Mutating a nanobody against HutD

The target is HutD from Roseobacteraceae: MSTPIRVVRTDDWTEMPWLNGGGTTSEIAAHKEGDAWLWRLSTAIVAQDGPYSQFPGLTRISTVIAGAGTDVADKSGGDWQRITPFAPIRLEGHRQVQGRLVDGPIRFLNLFFDPTRLFASVAVTQLDGDRMTDPHETMVFCVEGQCDIGTSPGVGVKAMDLACCVPASQRLSGRASLVLISLNWIR

The starting nanobody, numbered sequentially along its chain: EVQLVESGGGLVQPGGSLRLSCAASGFRVRFHYMSWVRQAPGKGLEWIGRIDGLGETKYNPSLESLVTISRDNSKNTLYLQMNSLRAEDTATYYCARYKVGSSDKDSVNGLDVWGQGTTVTVSS

Here is the predicted structure of the unmutated complex.
Amino acid sequence: MSTPIRVVRTDDWTEMPWLNGGGTTSEIAAHKEGDAWLWRLSTAIVAQDGPYSQFPGLTRISTVIAGAGTDVADKSGGDWQRITPFAPIRLEGHRQVQGRLVDGPIRFLNLFFDPTRLFASVAVTQLDGDRMTDPHETMVFCVEGQCDIGTSPGVGVKAMDLACCVPASQRLSGRASLVLISLNWIR
Amino acid sequence: EVQLVESGGGLVQPGGSLRLSCAASGFRVRFHYMSWVRQAPGKGLEWIGRIDGLGETKYNPSLESLVTISRDNSKNTLYLQMNSLRAEDTATYYCARYKVGSSDKDSVNGLDVWGQGTTVTVSS
């Protein structure tokens, strides 16, 4: 039985400032089984250098969707890796990671997921016209512009909207920068 | 190719309002600090203000009540709204981009990409 496409708009977000004052986090959507997250999508403003929160048991995929980007490294030392805008990066949630802003504040889009229950991937796509979703592309986040999903009637997303529960092989149409999220469940 | 193109200048009556546009290409405005600057005839450059990648603005204190900088990320376009225009606002208006990592975002220093400018004439 298919679930209808659900759109989460910015008014539906739950916002939490960080304890250290260095940013804010808003939860966009989450999926739980019992008390445990299977996945969670959030957005965060990072306004200063410093450590990132740990999420033991989860894998994190982070995408810079505004600002110039950040360097990241383990707190224990090692090489800095530059995270450029629109380039998703995968991090194990138990790692103690610190960030160093490239040029002013950034906004992340963050997917957390239980890697024992599902495999996830995240891709940034520039839509101009029509595109079919791949199998398992079950979430569409619109960074800028607008996109219609499906036909007659379709569901519309605009800047900062999330569509989730997207069925396989849907038509995307419009002009937008999209973050496409694939969820592939492990049995 | 990185390019900035201003438009919307022209003749305006004293007390009037005008909105200038700056279309960017070759980069995304949402990832940079951007600025508006003006140069009145016979004068030096005057910094108007800037906007960061998250949309937060800062203005020249002497102009803060008269101007608003905004942008539309989907059109990759920066705007300057000017109100209550006077003859002293006659100038060529430029949009510009700050060099990544420049330490000064509060002046004309550190701007590395400029448009050609659009001229505003305030006259009765």
């Amino acid at each position: 039985m298919s679930t209808p496409i659900r759109v989460v708009r910015t008014d539906d977000w739950t916002e939490m400032p960080w304890l250290n004052g260095g940013g804010t986090t808003s939860e966009i959507a989450a999926h739980k089984e019992g008390d445990a997250w299977l996945w969670r999508l959030s957005t965060a403003i990072v306004a200063q250098d410093g450590p990132y929160s740990q999420f033991p048991g989860l894998t994190r995929i982070s995408t810079v969707i505004a600002g110039a980007g950040t360097d990241v490294a383990d707190k224990s030392g090692g090489d800095w890796q530059r995270i450029t805008p629109f380039a998703p990066i995968r991090l194990e949630g138990h790692r103690q990671v610190q960030g160093r802003l490239v040029d002013g504040p950034i906004r992340f889009l963050n997917l957390f997921f239980d890697p024992t229950r599902l495999f996830a991937s995240v891709a940034v796509t520039q839509l101009d016209g029509d595109r079919m979703t791949d199998p398992h592309e079950t979430m569409v986040f619109c960074v800028e512009g607008q996109c219609d999903i499906g036909t007659s009637p379709g569901v519309g997303v605009k800047a900062m909207d999330l569509a989730c529960c997207v069925p396989a092989s849907q038509r995307l149409s419009g002009r937008a920068s999209l973050v496409l999220i694939s969820l592939n469940w492990i049995r | 190719e990185v390019q900035l193109v201003e438009s919307g200048g022209g003749l305006v009556q004293p007390g009037g309002s005008l909105r200038l546009s700056c279309a960017a290409s070759g980069f995304r405005v949402r990832f940079h600090y951007m600025s508006w600057v003006r140069q009145a005839p016979g004068k030096g450059l005057e910094w108007i203000g800037r906007i960061d990648g998250l949309g937060e603005t800062k203005y020249n204190p002497s102009l803060e009540s008269l101007v608003t900088i905004s942008r539309d990320n989907s059109k990759n376009t920066l705007y300057l709204q000017m109100n209550s225009l006077r003859a002293e606002d006659t100038a060529t208006y430029y949009c510009a981009r700050y060099k990544v990592g420049s330490s000064d975002k509060d002046s004309v220093n550190g701007l590395d990409v400029w448009g050609q400018g659009t001229t505003v004439t305030v006259s009765s």

All structures and binding effects described here are inferred by computation, not observed in experiments.

Q: In the binder's CDR1, Phe31 rests against target Ala66, Gly67, Pro85 and Phe86, while Ser102 in CDR3 grazes target Asp103. What does Phe31→Tyr/Ser102→Asn do?

A: The modelled interaction gets much weaker. Tyr31 keeps only target Pro85, and Asn102 stays peripheral. Nearby contacts reshuffle, with binder Arg28 losing its salt bridge to target Glu144. The added hydroxyl may fit this largely nonpolar patch poorly, though the two mutations are not separated.

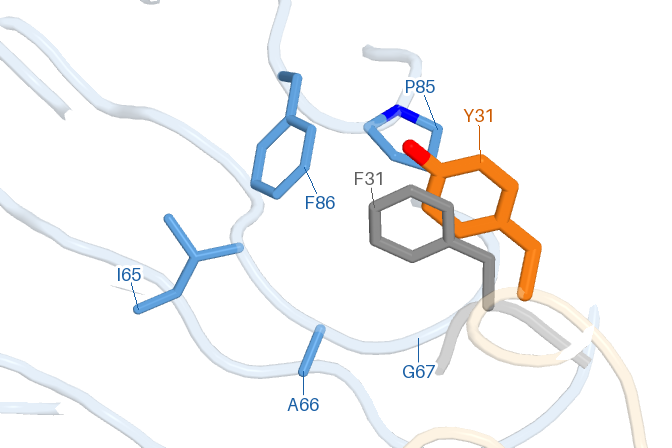
Phe31→Tyr near target Ala66, Gly67, Pro85 and Phe86, with the old side chain gray, the new one orange and target residues blue. These views use one predicted model apiece and draw its polar contacts as dashes; the description keeps to bonds found in a majority of the models.

Q: Binder Tyr33 lies against target Asp103 and Gly104, and binder Lys105 forms a salt bridge with that aspartate. How does Tyr33→Trp/Lys105→Tyr fare?

A: It is strongly disfavored by the calculation. No reliable pose emerges, so new contacts cannot be described. Removing a charge pair while adding bulk around the same target loop is a plausible cause.

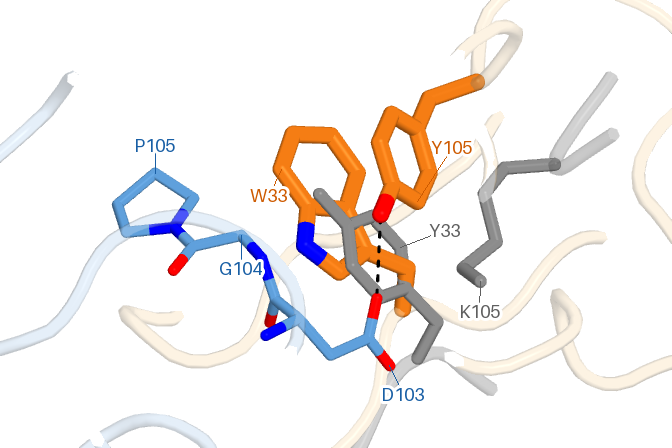
Tyr33→Trp/Lys105→Tyr with target Asp103, Gly104 and Pro105.

Q: Binder Arg30 pairs with target Glu144 and hydrogen-bonds to the target backbone at Ile65 and, through its own backbone, at Gly67. Binder Val100 leans on target Asp103. What about Arg30→Leu/Val100→Pro?

A: This variant is predicted to be deleterious. Leu30 keeps the Gly67 bond and meets target Ala66, but gives up arginine's other polar contacts. Pro100 hardly reaches target Asp103, and binder Arg28 leaves target Phe86. Either mutation could carry the cost.

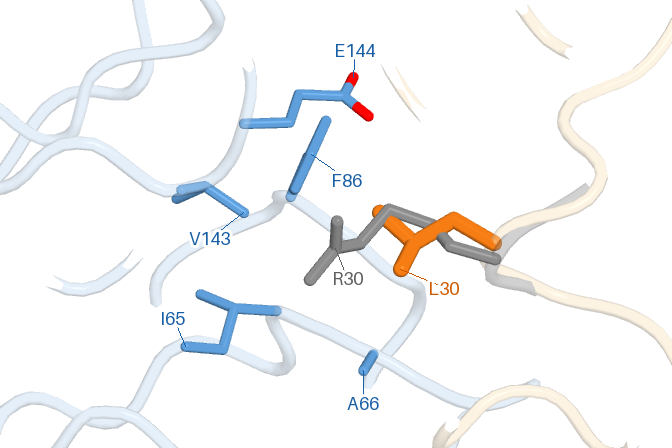
Arg30→Leu beside target Ile65, Ala66, Phe86 and Glu144.

Q: Binder Arg30 links target Ile65, Gly67 and Glu144, and binder Tyr33 covers target Asp103 and Gly104. What follows from Arg30→Tyr/Tyr33→Asn?

A: A much weaker modelled interaction. Tyr30 retains the backbone bond and lies against target Phe86 and Glu144, while Asn33 hydrogen-bonds to target Asp103. However, binder Arg28, Phe31 and Val100 lose touch with target Phe86, Gly67 and Asp103, respectively. The new contacts apparently cannot repay the lost salt bridge and packing.

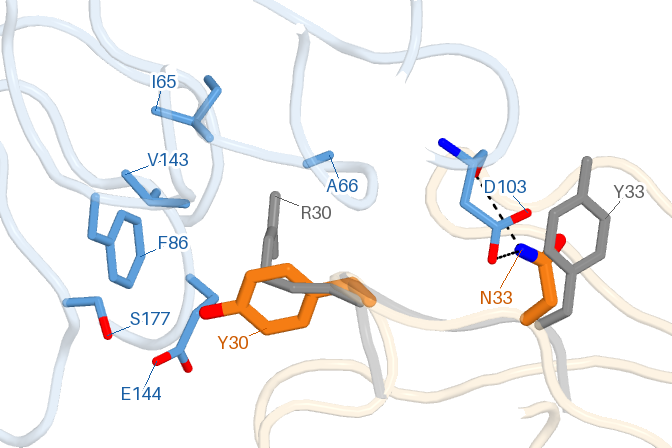
Arg30→Tyr/Tyr33→Asn among target Ile65, Phe86, Asp103 and Glu144.

Q: In the binder's CDR3, Lys99 skims target Asp103 and Val100 sits against it. What is the effect of Lys99→Tyr/Val100→Gly?

A: The pair is predicted to be strongly deleterious, and the binder cannot be placed with confidence. Glycine removes a contacting side chain and may loosen the loop, while losing lysine removes a positive charge near an acidic residue.

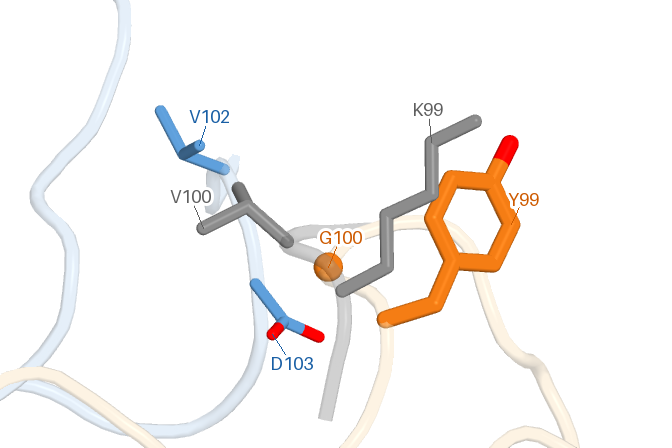
Lys99→Tyr/Val100→Gly near target Val102 and Asp103.

Q: Binder Phe31 spans target Ala66, Gly67, Pro85 and Phe86, and binder Val100 meets target Asp103. How does Phe31→Tyr/Val100→Ile compare with the parent sequence?

A: The modelled interaction gets weaker. Ile100 preserves valine's contact, but Tyr31 holds only target Gly67 and Pro85, and binder Arg28 slips off target Phe86. Both variants containing Tyr31 shrink its footprint, which suggests the hydroxyl is unwelcome.

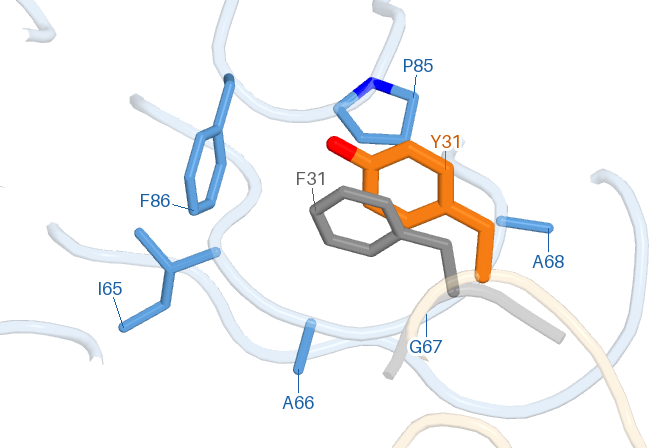
Phe31→Tyr with target Ala66, Gly67, Pro85 and Phe86.

Q: Binder Arg30 makes polar contacts with target Ile65, Gly67 and Glu144, whereas Asp52 in CDR2 only brushes target Pro105. What happens with Arg30→Leu/Asp52→Asn?

A: The variant is predicted to be beneficial and becomes the parent sequence. Leu30 again touches target Ala66 and keeps the Gly67 backbone bond, binder Arg28 again leaves target Phe86, and Asn52 remains marginal. Since Leu30 was disfavored alongside Pro100, the difference points to adding Asn52, keeping Val100, or both. The contacts do not explain the gain.

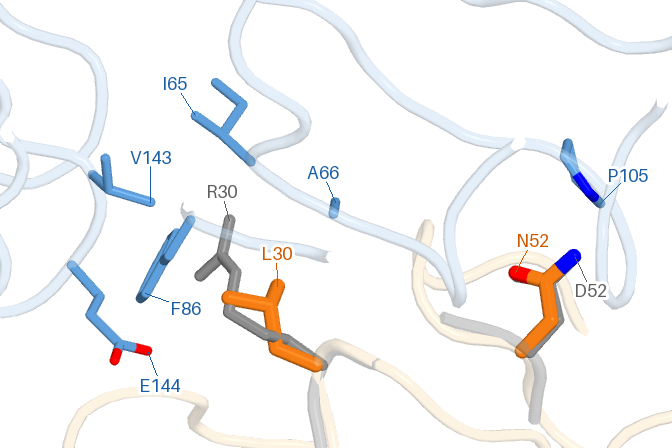
Arg30→Leu/Asp52→Asn near target Ile65, Ala66, Pro105 and Glu144.

Q: Binder Phe31 now contacts target Gly67, Pro85 and Phe86, and binder Val100 still adjoins target Asp103. What comes of Phe31→Trp/Val100→His?

A: The calculation strongly disfavors it and yields no dependable pose. Tryptophan may be too large for phenylalanine's site, although histidine could also contribute.

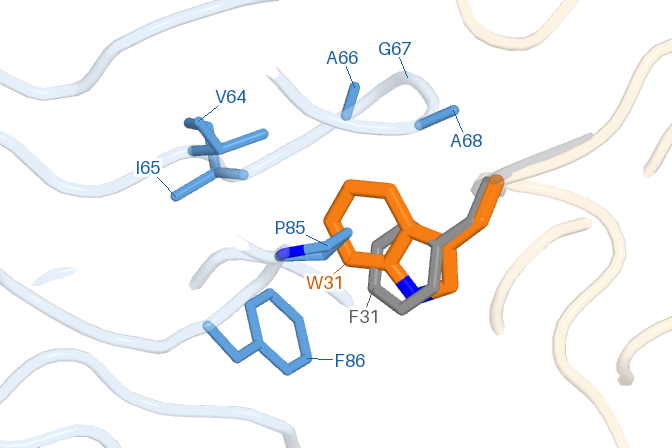
Phe31→Trp, laid onto the parent's pose, with target Gly67, Pro85 and Phe86.

Q: Binder Leu30 touches target Ala66 and shares a backbone hydrogen bond with target Gly67, while binder Val100 contacts target Asp103. How about Leu30→Met/Val100→Tyr?

A: The modelled interaction gets stronger, and both mutations join the parent sequence. Met30 reproduces leucine's contacts, while Tyr100 reaches target Ala68 as well as Asp103. A ring bridging two target loops is a likely explanation, but flexible methionine may also fit better.

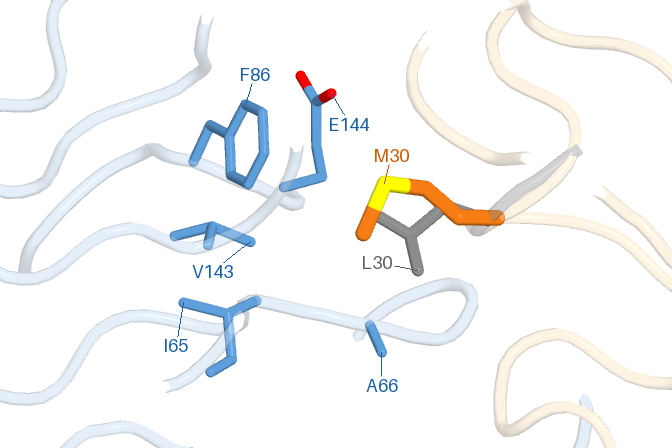
Leu30→Met beside target Ile65, Ala66, Phe86 and Glu144.

Q: The ring of binder Phe31 covers target Gly67, Pro85 and Phe86, and binder Lys99 has only a glancing contact with target Asp103. What does Phe31→Ser/Lys99→Tyr bring?

A: It is predicted to be highly deleterious. Ser31 reaches only target Pro85, and Tyr99 adds no firm contact. Binder Arg28 and Met30 settle against target Phe86, but Arg28 loses its salt bridge to target Glu144. Serine is probably too small and polar to replace the ring.

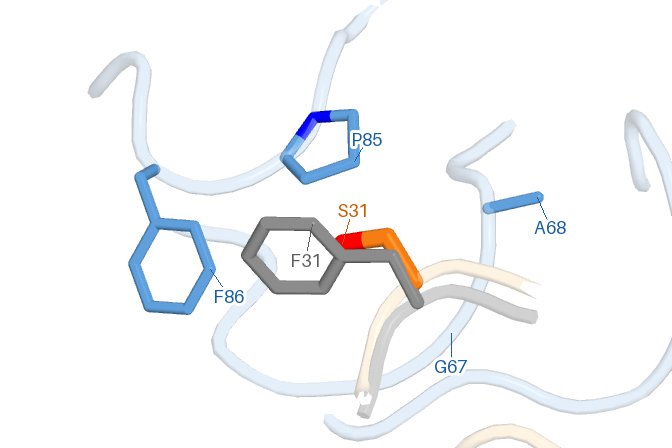
Phe31→Ser with target Gly67, Ala68, Pro85 and Phe86.

Q: Leu54 in the binder's CDR2 nestles among target Ile45, Ala66, Pro105 and Ile106, and binder Phe31 meets target Gly67, Pro85 and Phe86. Where does Phe31→Leu/Leu54→Tyr lead?

A: To a far weaker modelled interaction, with no trustworthy pose. Tyrosine may overfill the hydrophobic site around position 54, and leucine may lack the flat surface useful at 31. Their shares cannot be separated.

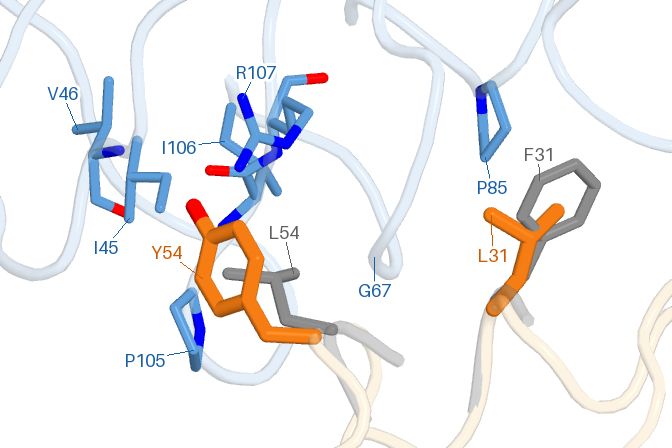
Phe31→Leu/Leu54→Tyr, overlaid on the parent's pose, with target Ile45, Gly67, Pro85, Pro105 and Ile106.

Q: Binder Met30 engages target Ala66 and Gly67, and binder Tyr33 rests on target Asp103 and Gly104. What should we expect of Met30→Phe/Tyr33→Arg?

A: This variant is heavily disfavored by the calculation. Arg33 forms a salt bridge with target Asp103, but the binder adopts a different pose, with Phe30 against target Pro105 and its Gly67 backbone bond gone. The new charge pair seemingly cannot make up for the original fit.

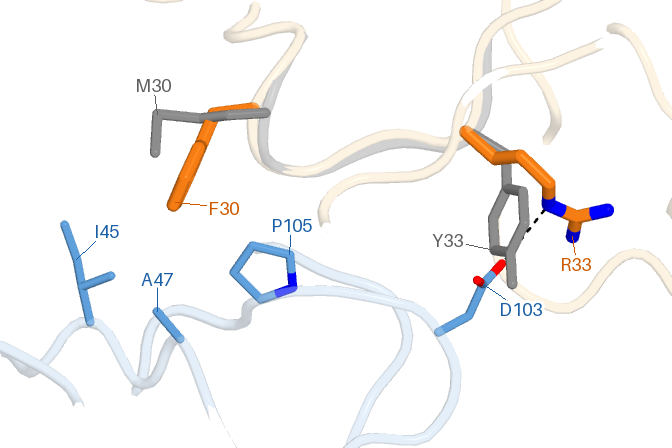
Met30→Phe/Tyr33→Arg, with the parent binder laid onto the new pose, near target Ile45, Ala47, Asp103 and Pro105.

Q: Binder Lys58 has no consistent target contact, whereas binder Lys105 pairs with target Asp103. How does Lys58→Leu/Lys105→Tyr turn out?

A: The modelled interaction gets far weaker, and the pose becomes uncertain. Both variants containing Tyr105 behave this way, which suggests the salt bridge matters, though neither tests it alone.

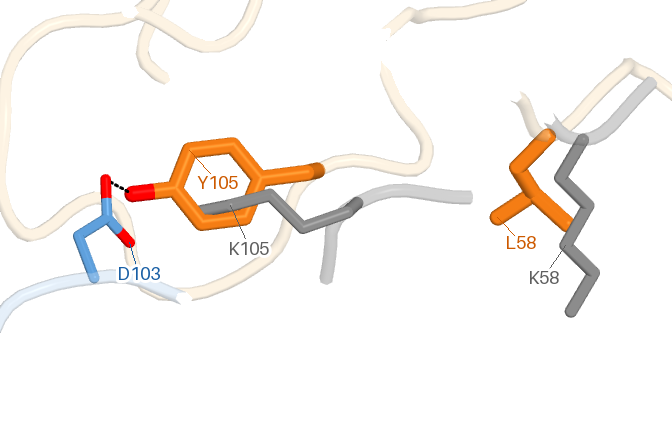
Lys58→Leu/Lys105→Tyr with target Asp103.

Q: Binder Gly53 lightly brushes target Ala66 and Gly67, and binder Tyr100 spans target Ala68 and Asp103. What results from Gly53→Ile/Tyr100→Pro?

A: The mutations are predicted to be severely deleterious together, and no convincing pose is found. There may be no room for a branched side chain at 53, while proline removes the aromatic ring and constrains the CDR3 backbone.

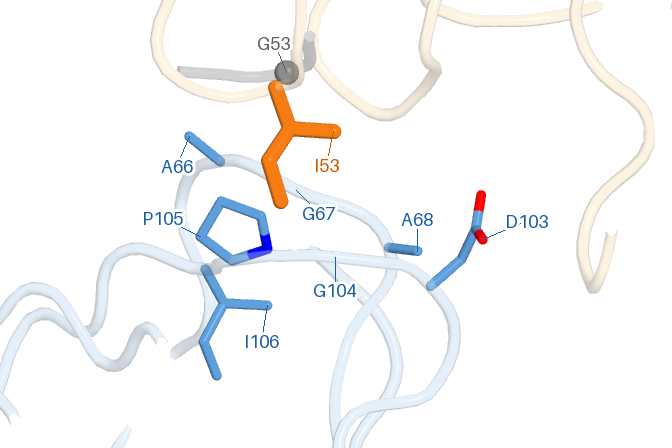
Gly53→Ile, placed on the parent's pose, among target Ala66, Gly67, Gly104 and Pro105.

Q: Binder Arg28 forms a salt bridge with target Glu144, and binder Phe31 lies over target Gly67, Pro85 and Phe86. What about Arg28→Ser/Phe31→Leu?

A: The calculation disfavors this by a wide margin and cannot settle on a pose. Losing a charge pair and an aromatic surface together probably leaves CDR1 poorly anchored.

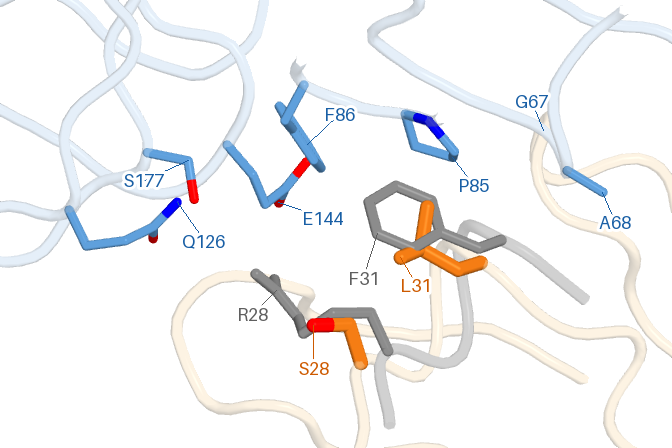
Arg28→Ser/Phe31→Leu near target Gly67, Pro85, Phe86, Gln126 and Glu144.

Q: Binder Phe31 touches target Gly67, Pro85 and Phe86, while binder Tyr100 touches target Ala68 and Asp103. How does Phe31→Trp/Tyr100→Phe fare?

A: The modelled interaction gets much weaker. Phe100 keeps tyrosine's contacts, but Trp31 retains only target Pro85. Suspicion therefore falls on the larger ring at 31, in line with the earlier Trp31 variant.

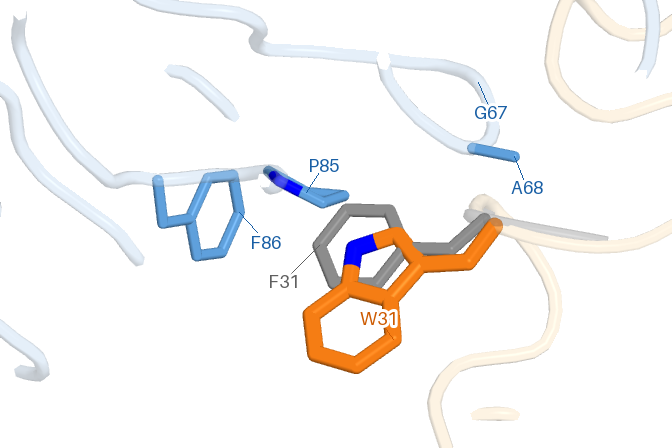
Phe31→Trp beside target Gly67, Ala68, Pro85 and Phe86.

The best design overall carries Arg30→Met/Asp52→Asn/Val100→Tyr and is strongly favored over the start by the calculation: EVQLVESGGGLVQPGGSLRLSCAASGFRVMFHYMSWVRQAPGKGLEWIGRINGLGETKYNPSLESLVTISRDNSKNTLYLQMNSLRAEDTATYYCARYKYGSSDKDSVNGLDVWGQGTTVTVSS

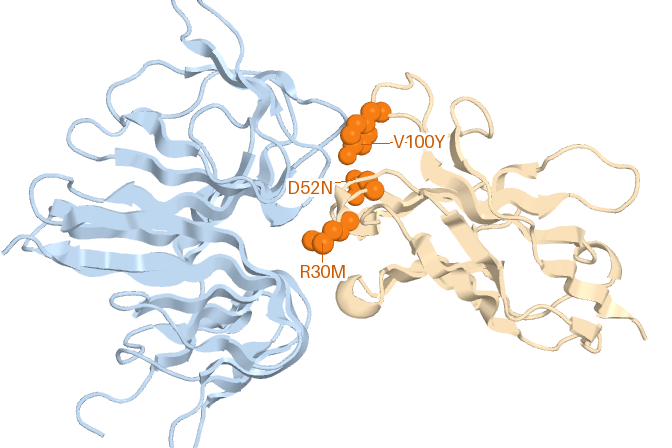
The whole final complex, with the target pale blue, the binder pale orange and side chains that differ from the start as orange spheres.

What, then, does HutD want from a binder? In CDR1, the predictions favor Phe31 against target Gly67, Pro85 and Phe86. Every variant with tyrosine, tryptophan, leucine or serine there is disfavored, though each carries a second mutation. They also favor keeping binder Arg28 paired with target Glu144, which framework Asn73 touches too. Binder position 30 accommodates a nonaromatic hydrophobic side chain, methionine or leucine, beside target Ala66, with its backbone bonded to target Gly67.

In CDR2, the favored arrangement is a neutral Asn52, a small Gly53 and an aliphatic Leu54 among target Ile45, Ala66, Pro105 and Ile106. Around target Asp103, the predictions favor the binder's Tyr33 ring, the Gly101 backbone hydrogen bond, the positive charge of Lys105, and a Tyr100 that also reaches target Ala68.

The calculations argue against proline or glycine at binder position 100, aromatic rings at 30, extra bulk at 53 or 54, and removal of the charges at 28 or 105. Nor do they reward new polar contacts at 33 when the surrounding fit is lost.